Q: The target is a Polyporaceae sorting nexin/Vps5-like C-terminal domain-containing protein: MVEMLAMLQEMQKRKATKSSARSIAFQKERDALYTTARKKAEASLRDGMASLDKARALVSDLRAKEVTQEATLNQFRVILAEQNACVQTLLGHHTEVIEDLSHLRAAQINEASAMCVTLTAVVL

The starting design is an 83-residue minibinder: MRRARRDFERIAEALERIARQRDPRAAVPELERGLKILNRRAERALDYFSHNDDSHNPTGPLIDFMEAYLGAQQAIINAARAI

Co-folded model of the target and the binder:
């Protein structure tokens, strides 16, 4: 499978060969968007893994202590809410990156079409 | 609730397969759907345990279910990391 990073690197290489100040400015903007999104996703991943580790420790403690079923259910409700929030945030960052890249790509294609007909076939 | 535990294991395996897909645009919606299915199954289990307390073996099956749920959540995180 072609990794998303490998695809993005290939796209950047092709743009660098065009060697224009405007092309360089677009590449910088795209790289900044990707870097910001990656940092958010990495933070959300760390938060999700930490929440999962905390939940596992809690479950192990519940097994050892023979607490009531009502107390166990209440803890499960807390775990469910926290873990789902972390994972939903993580998955939302992936969707945001995909949409941002699609919008940037569309703007680039429109500019190329207006300036040079032979470049209209350059598509991701 | 033995069936619920097996269901979570099947969900986790399906999520790992999704993580191996080459196109992240296809994989992310499938992970979101998997999360919704997991949450619906977890909510049904909570309702069951709330209404069907077995004082003979009060917490063992519930704790086993919680561990299976966390395993499925791990699979979602692993899949998201691979994308």
């Amino acid at each position: 499978m072609v990794e998303m990073l490998a695809m993005l690197q290939e796209m950047q290489k092709r743009k660098a060969t065009k060697s224009s100040a405007r092309s360089i400015a677009f590449q910088k903007e795209r790289d900044a968007l990707y870097t910001t999104a990656r940092k958010k996703a990495e933070a959300s991943l760390r938060d999700g893994m930490a929440s999962l580790d905390k939940a596992r420790a809690l479950v192990s403690d519940l097994r050892a202590k023979e607490v009531t079923q009502e107390a166990t259910l209440n803890q499960f409700r807390v775990i469910l809410a926290e873990q789902n929030a972390c994972v939903q945030t993580l998955l939302g960052h992936h969707t945001e990156v995909i949409e941002d890249l699609s919008h940037l790509r569309a703007a680039q294609i429109n500019e190329a079409s207006a300036m040079c007909v032979t470049l209209t076939a350059v598509v991701l | 609730m033995r069936r619920a535990r097996r269901d979570f294991e099947r969900i986790a395996e399906a999520l790992e397969r999704i993580a191996r897909q080459r196109d992240p645009r296809a994989a992310v919606p499938e992970l979101e759907r998997g999360l919704k299915i997991l949450n619906r199954r977890a909510e049904r289990a909570l309702d069951y345990f709330s209404h069907n307390d077995d004082s003979h073996n009060p917490t063992g099956p519930l704790i086993d279910f919680m561990e299976a749920y966390l395993g499925a959540q791990q699979a979602i995180i692993n899949a998201a990391r691979a994308i």

Where do they meet?

A: Binder helices 2 and 3 and their connecting loop cover a largely helical site, where the target's hydrophobic Leu52, Phe76, Leu80 and Leu91 lie among polar residues such as Arg56, Arg63 and Asn84. All structures and binding changes here are predicted, not measured. The baseline is the best design so far.

Q: Binder Glu32 touches target Leu91, Ala42 touches Leu80, and Ile63 touches target Leu62 and Arg63. Does p.Glu32Gly + p.Ala42Trp + p.Ile63Lys compromise recognition?

A: Yes, predicted recognition suffers severely. No reliable pose emerges, so contacts cannot explain why, though a destabilized helix, crowding or charge repulsion could contribute.

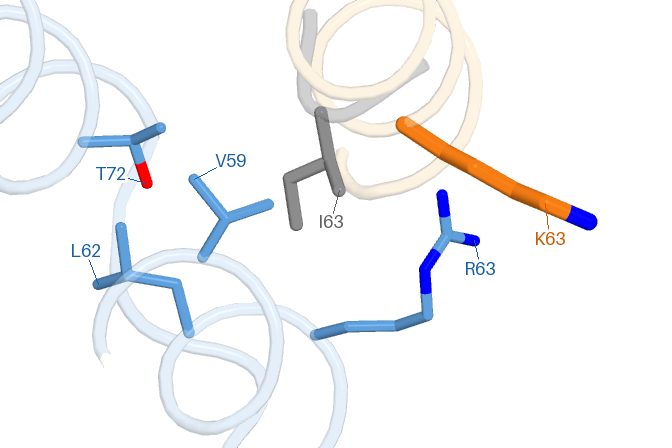
Mutation p.Ile63Lys is overlaid on the earlier pose, old side chain gray and new orange, with target Val59, Leu62, Arg63 and Thr72 blue. These views use one predicted model apiece and draw its polar contacts as dashes; the text goes by what most predictions agree on, which may be fewer bonds.

Q: Binder Ala26 has no steady contact, Leu46 meets target Phe76 and Arg77, and Asp53 meets Gln69. What happens with p.Ala26Gln + p.Leu46Ile + p.Asp53Pro?

A: Predicted binding improves, making this the baseline. Ile46 adds target Leu73, Pro53 only grazes Gln69, and Gln26 stays unengaged. Broader hydrophobic packing may outweigh lost hydrogen bonds to target Asn84.

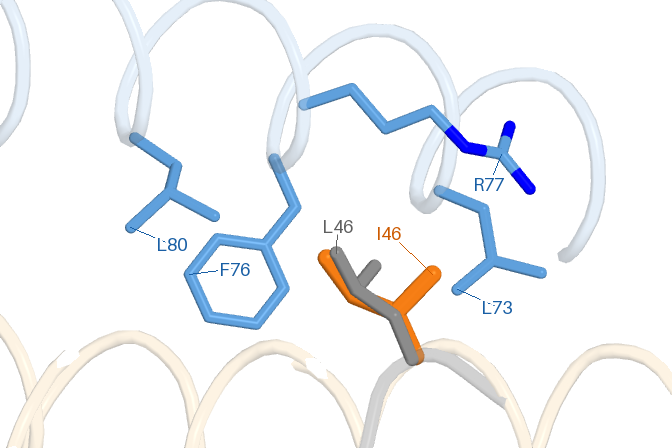
Mutation p.Leu46Ile is shown with target Leu73, Phe76 and Arg77.

Q: Binder Leu35 contacts target Val87, and binder Leu62 contacts Thr72 and Leu73. Where does p.Leu35Ser + p.Leu62His stand?

A: Behind the baseline in predicted binding. Ser35 merely brushes the target and His62 shifts to Gln69, suggesting a cost from lost packing.

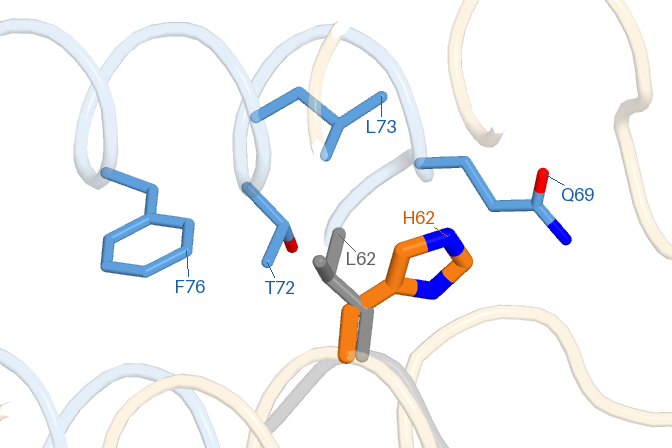
Mutation p.Leu62His is shown with target Gln69, Thr72 and Leu73.

Q: Binder Ile46 touches target Leu73, Phe76 and Arg77; Ile63 touches target Leu62 and Arg63; Ala80 touches Leu90 and hydrogen-bonds through its backbone to His94. Would p.Ile46Leu + p.Ile63Ala + p.Ala80Pro strengthen the grip?

A: No, the modelled grip weakens. These positions keep only packing against target Arg77, Arg63 and His94, and proline may distort helix 3.

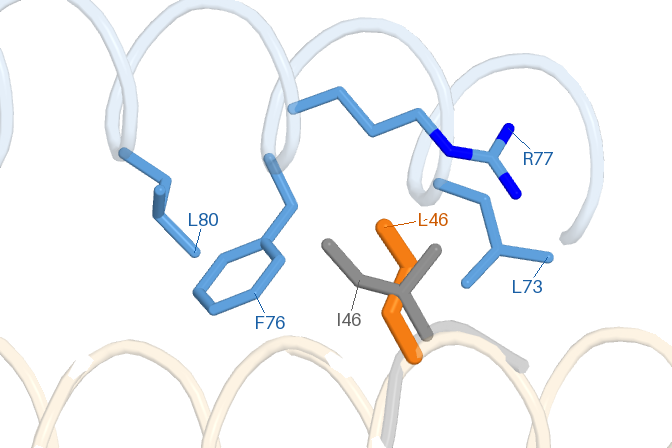
Mutation p.Ile46Leu is shown with target Leu73, Phe76 and Arg77.

Q: Binder Glu32 contacts target Leu91 and Thr95, while Ile77 contacts Gly48, Met49, Leu52 and Val87. Does p.Glu32Arg + p.Ile77Leu tighten or loosen the modelled complex?

A: It tightens it, and both mutations carry forward. Arg32 adds a hydrogen bond to target Leu91's backbone, and Leu77 trades Val87 for Leu45. Arginine's reach or leucine's shape could be responsible.

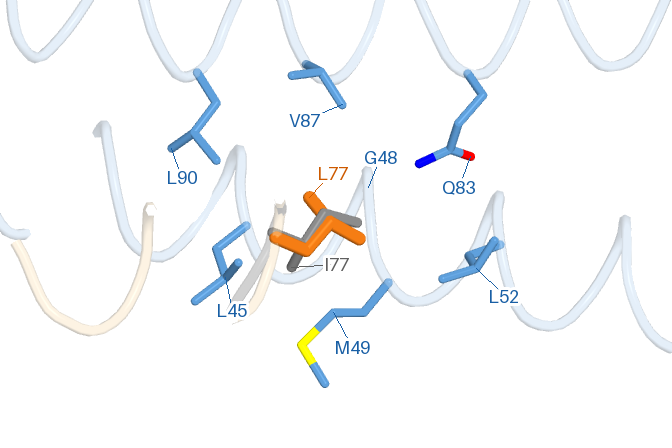
Mutation p.Ile77Leu is shown with target Leu45, Gly48, Met49 and Leu52.

Q: Binder Leu35 rests against target Val87 and Gln88, and Leu77 against Leu45, Gly48, Met49 and Leu52. Does p.Leu35Phe + p.Leu77Val compromise recognition?

A: Yes, predicted recognition declines. Phe35 adds target Asn84, but Val77 retains only Leu52 and is probably too short for this patch.

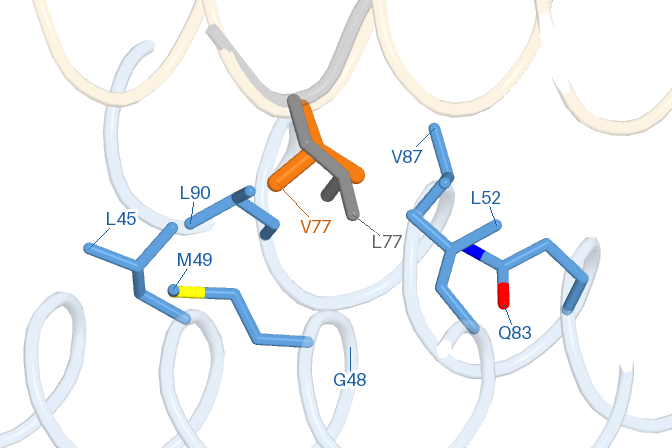
Mutation p.Leu77Val is shown with target Leu45, Met49 and Leu52.

Q: Binder Asn39 hydrogen-bonds to target Asn84, Met66 touches Val59 and Phe76, and Leu77 covers that same patch. What happens with p.Asn39Ser + p.Met66Ile + p.Leu77Val?

A: Computed binding gets weaker. Ser39 keeps the bond, Ile66 loses Val59, and Val77 again holds only Leu52. Valine is the shared suspect, although neither candidate isolates it.

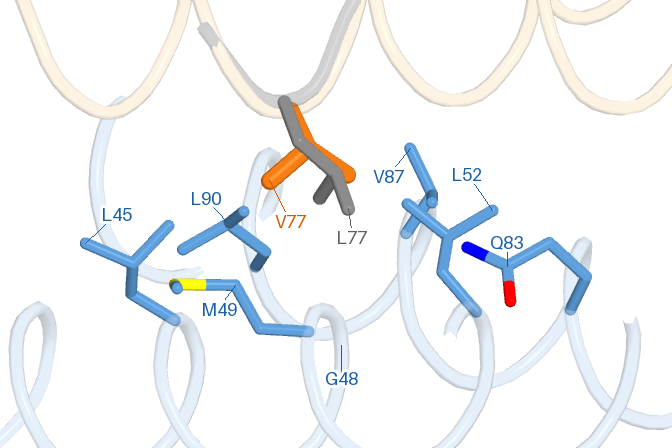
Mutation p.Leu77Val is shown with target Leu45, Gly48 and Leu52.

Q: Binder Pro58 grazes target Gln69, and binder Leu62 meets Thr72 and Leu73. Where does p.Pro58Ser + p.Leu62Gln stand?

A: About level in the predictions, so the baseline stays. Ser58 remains marginal, while Gln62 keeps target Leu73 and hydrogen-bonds to Gln69, perhaps offsetting the loss of Thr72.

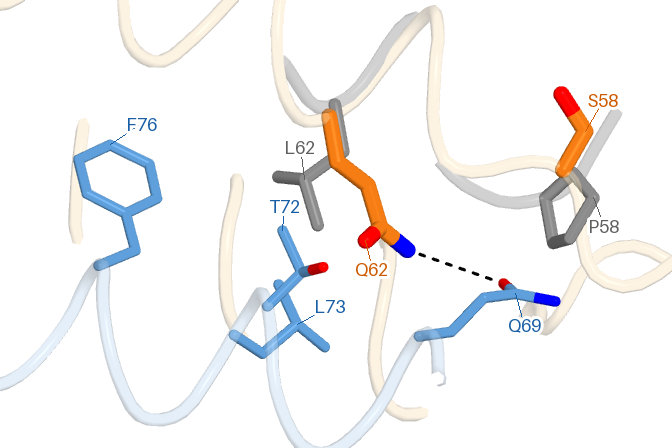
Mutations p.Pro58Ser + p.Leu62Gln are shown with target Gln69, Thr72 and Leu73.

Q: Binder Pro24 brushes target Ile98, and Leu70 contacts Leu52, Ala55, Arg56 and Val59. Would p.Pro24Glu + p.Leu70Ile strengthen the grip?

A: No, predicted binding stays roughly where it is, and neither is kept. Glu24 skims target His94 and Ile98, while Ile70 loses only Val59, apparently preserving enough hydrophobic cover.

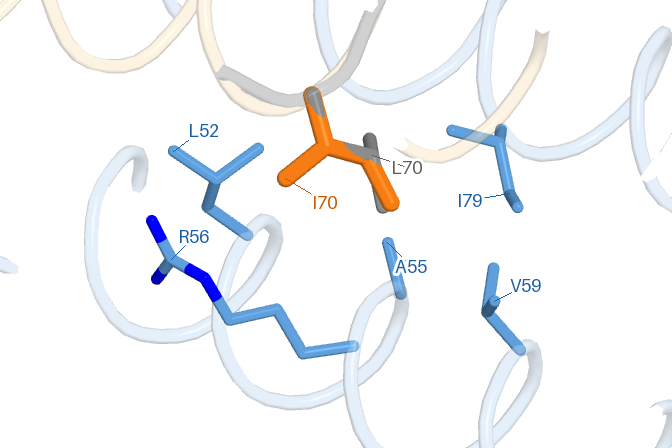
Mutation p.Leu70Ile is shown with target Leu52, Ala55, Arg56 and Val59.

Q: Binder Leu35 touches target Val87 and Gln88, and Met66 touches Val59 and Phe76. Does p.Leu35Gln + p.Met66Ile tighten or loosen the complex?

A: The modelled complex tightens, and this candidate becomes the baseline. Gln35 keeps only Val87 and Ile66 only Phe76, which hardly explains the gain. New packing elsewhere, including binder Ala42 against target Phe76, may contribute.

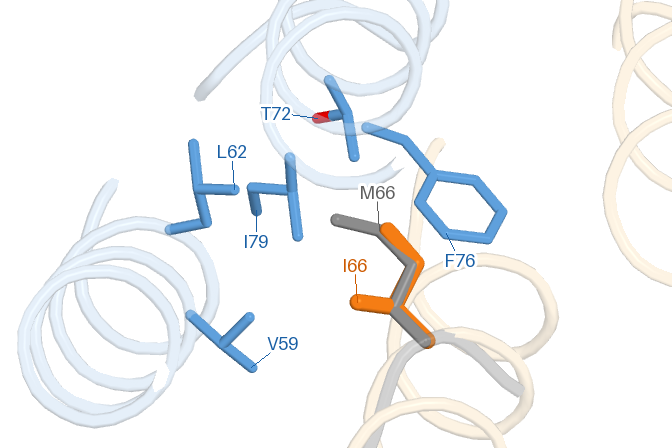
Mutation p.Met66Ile is shown with target Val59 and Phe76.

Q: Binder Thr59 skims the target around Gln69, and Leu77 covers the Leu45 to Leu52 patch. Does p.Thr59Ser + p.Leu77Asn compromise recognition?

A: Yes, predicted recognition falls sharply. Ser59 stays peripheral, and Asn77 makes only glancing contacts. A polar amide probably suits this hydrophobic patch poorly.

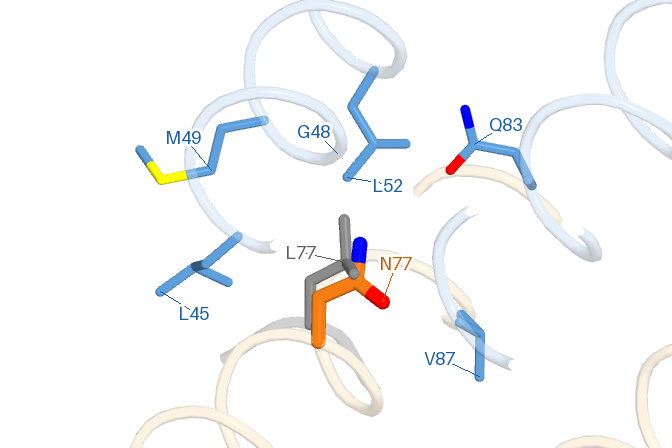
Mutation p.Leu77Asn is shown with target Leu45, Met49 and Leu52.

Q: Binder Pro24 and Gly71 lack steady target contacts. What happens with p.Pro24Arg + p.Gly71Asp?

A: Predicted binding improves, and both join the baseline. Arg24 lies against target Tyr34 and His94, hydrogen-bonding to the latter, while Asp71 forms a salt bridge with Arg56. These gains plausibly outweigh repulsion between Arg24 and target Arg38.

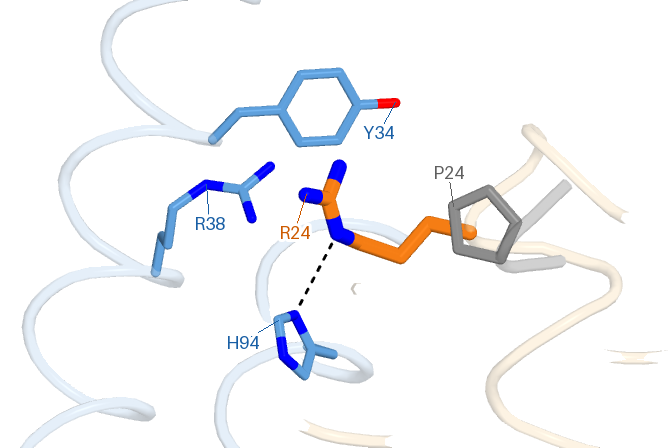
Mutation p.Pro24Arg is shown with target Tyr34, Arg38 and His94.

Q: Binder Thr59 now contacts target Gln69, and Ala80 contacts Leu90. Where does p.Thr59Arg + p.Ala80Val stand?

A: Roughly level in computed binding, so neither is kept. Arg59 hydrogen-bonds to the target backbone at Leu62 and Lys65, and Val80 adds Leu91. Binder Arg24 loses Tyr34, possibly offsetting those gains.

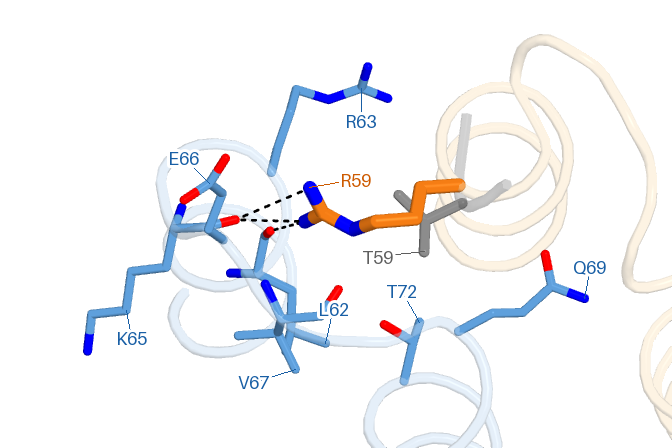
Mutation p.Thr59Arg is shown with target Leu62, Lys65 and Gln69.

Q: Binder Asp54 grazes target Gln69, and Thr59 rests against it. Would p.Asp54Gly + p.Thr59Arg strengthen the grip?

A: No, predicted binding hardly moves, and the baseline stands. Gly54 still grazes Gln69, and Arg59 sits near the like-charged target Arg63. These loop positions seem tolerant.

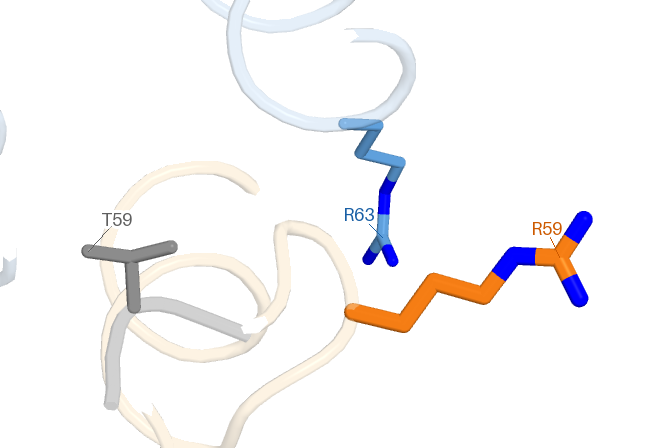
Mutation p.Thr59Arg is shown with target Arg63, the old binder overlaid on the new pose.

Q: Binder Arg24 contacts target Tyr34 and His94, Gln73 contacts Leu52 and Gln83, and Leu77 covers its patch. Does p.Arg24Pro + p.Gln73Ile + p.Leu77Ile tighten or loosen the complex?

A: The modelled complex loosens greatly, leaving no trustworthy pose to interpret. Earlier baselines accommodate Pro24 and Ile77, so suspicion falls on Ile73 or the combination.

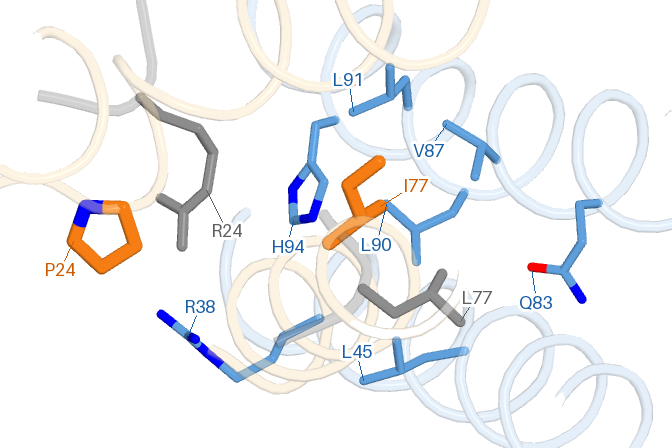
Mutations p.Arg24Pro + p.Leu77Ile are overlaid on the earlier pose, with target Arg38, Leu45 and His94.

Q: Binder Ser50 brushes target Gln69, Leu73 and Arg77; binder Leu62 meets Thr72 and Leu73; Ile66 meets Phe76. Does p.Ser50Ala + p.Leu62Ile + p.Ile66Met compromise recognition?

A: No, predicted recognition is essentially unaffected, and the baseline stays. Ala50 remains marginal, Ile62 adds target Gln69, and Met66 adds target Val59 and Leu62. Packing lost elsewhere may cancel the benefit.

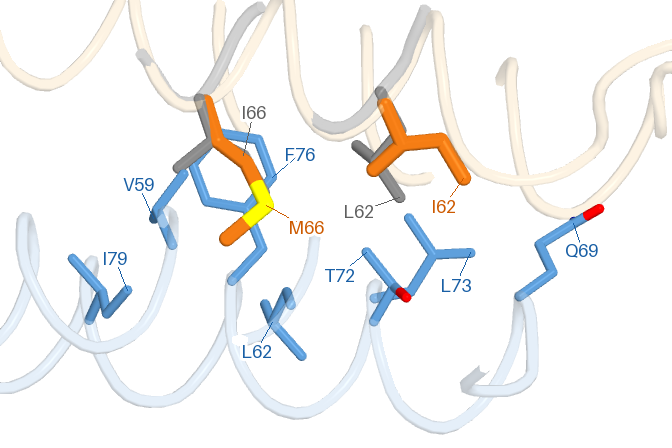
Mutations p.Leu62Ile + p.Ile66Met are shown with target Val59, Leu62, Gln69 and Phe76.

Q: Which design is best overall?

A: The one carrying p.Pro24Arg + p.Ala26Gln + p.Glu32Arg + p.Leu35Gln + p.Leu46Ile + p.Asp53Pro + p.Met66Ile + p.Gly71Asp + p.Ile77Leu. It has a confidently modelled interface and is predicted to bind far better than the start.

Its sequence is: MRRARRDFERIAEALERIARQRDRRQAVPELRRGQKILNRRAERAIDYFSHNPDSHNPTGPLIDFIEAYLDAQQAILNAARAI

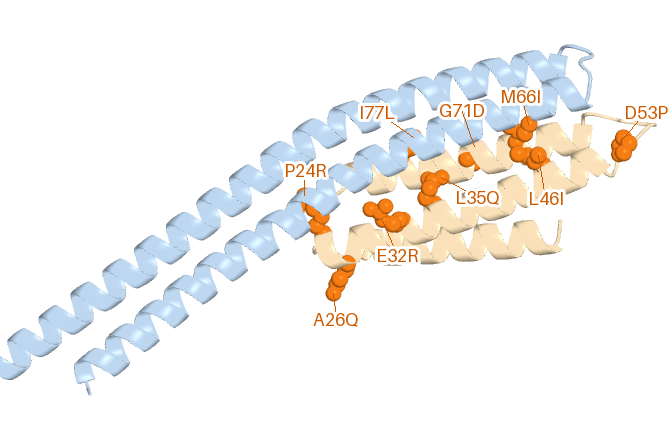
The final complex shows the target pale blue and the binder pale orange, with side chains changed from the start as orange spheres.

Q: What does this target want from a binder?

A: The predictions favor a hydrophobic core, with binder Leu70 and Leu77 around target Leu52, and binder Ile46, Phe65, Ile66 and Tyr69 around target Phe76. They also favor polar partners: acidic binder residues at 64, 67 and 71 facing target Arg63 and Arg56, Asn39 bonding to target Asn84, and arginines at 24 and 32 reaching target His94 and Thr95.

They disfavor short or polar residues at binder position 77, and combinations placing glycine at 32 or proline at 80 within the helices. Loop changes at 54, 58 and 59 bring no evident gain. Because the mutations come in groups, credit to any single one remains an inference.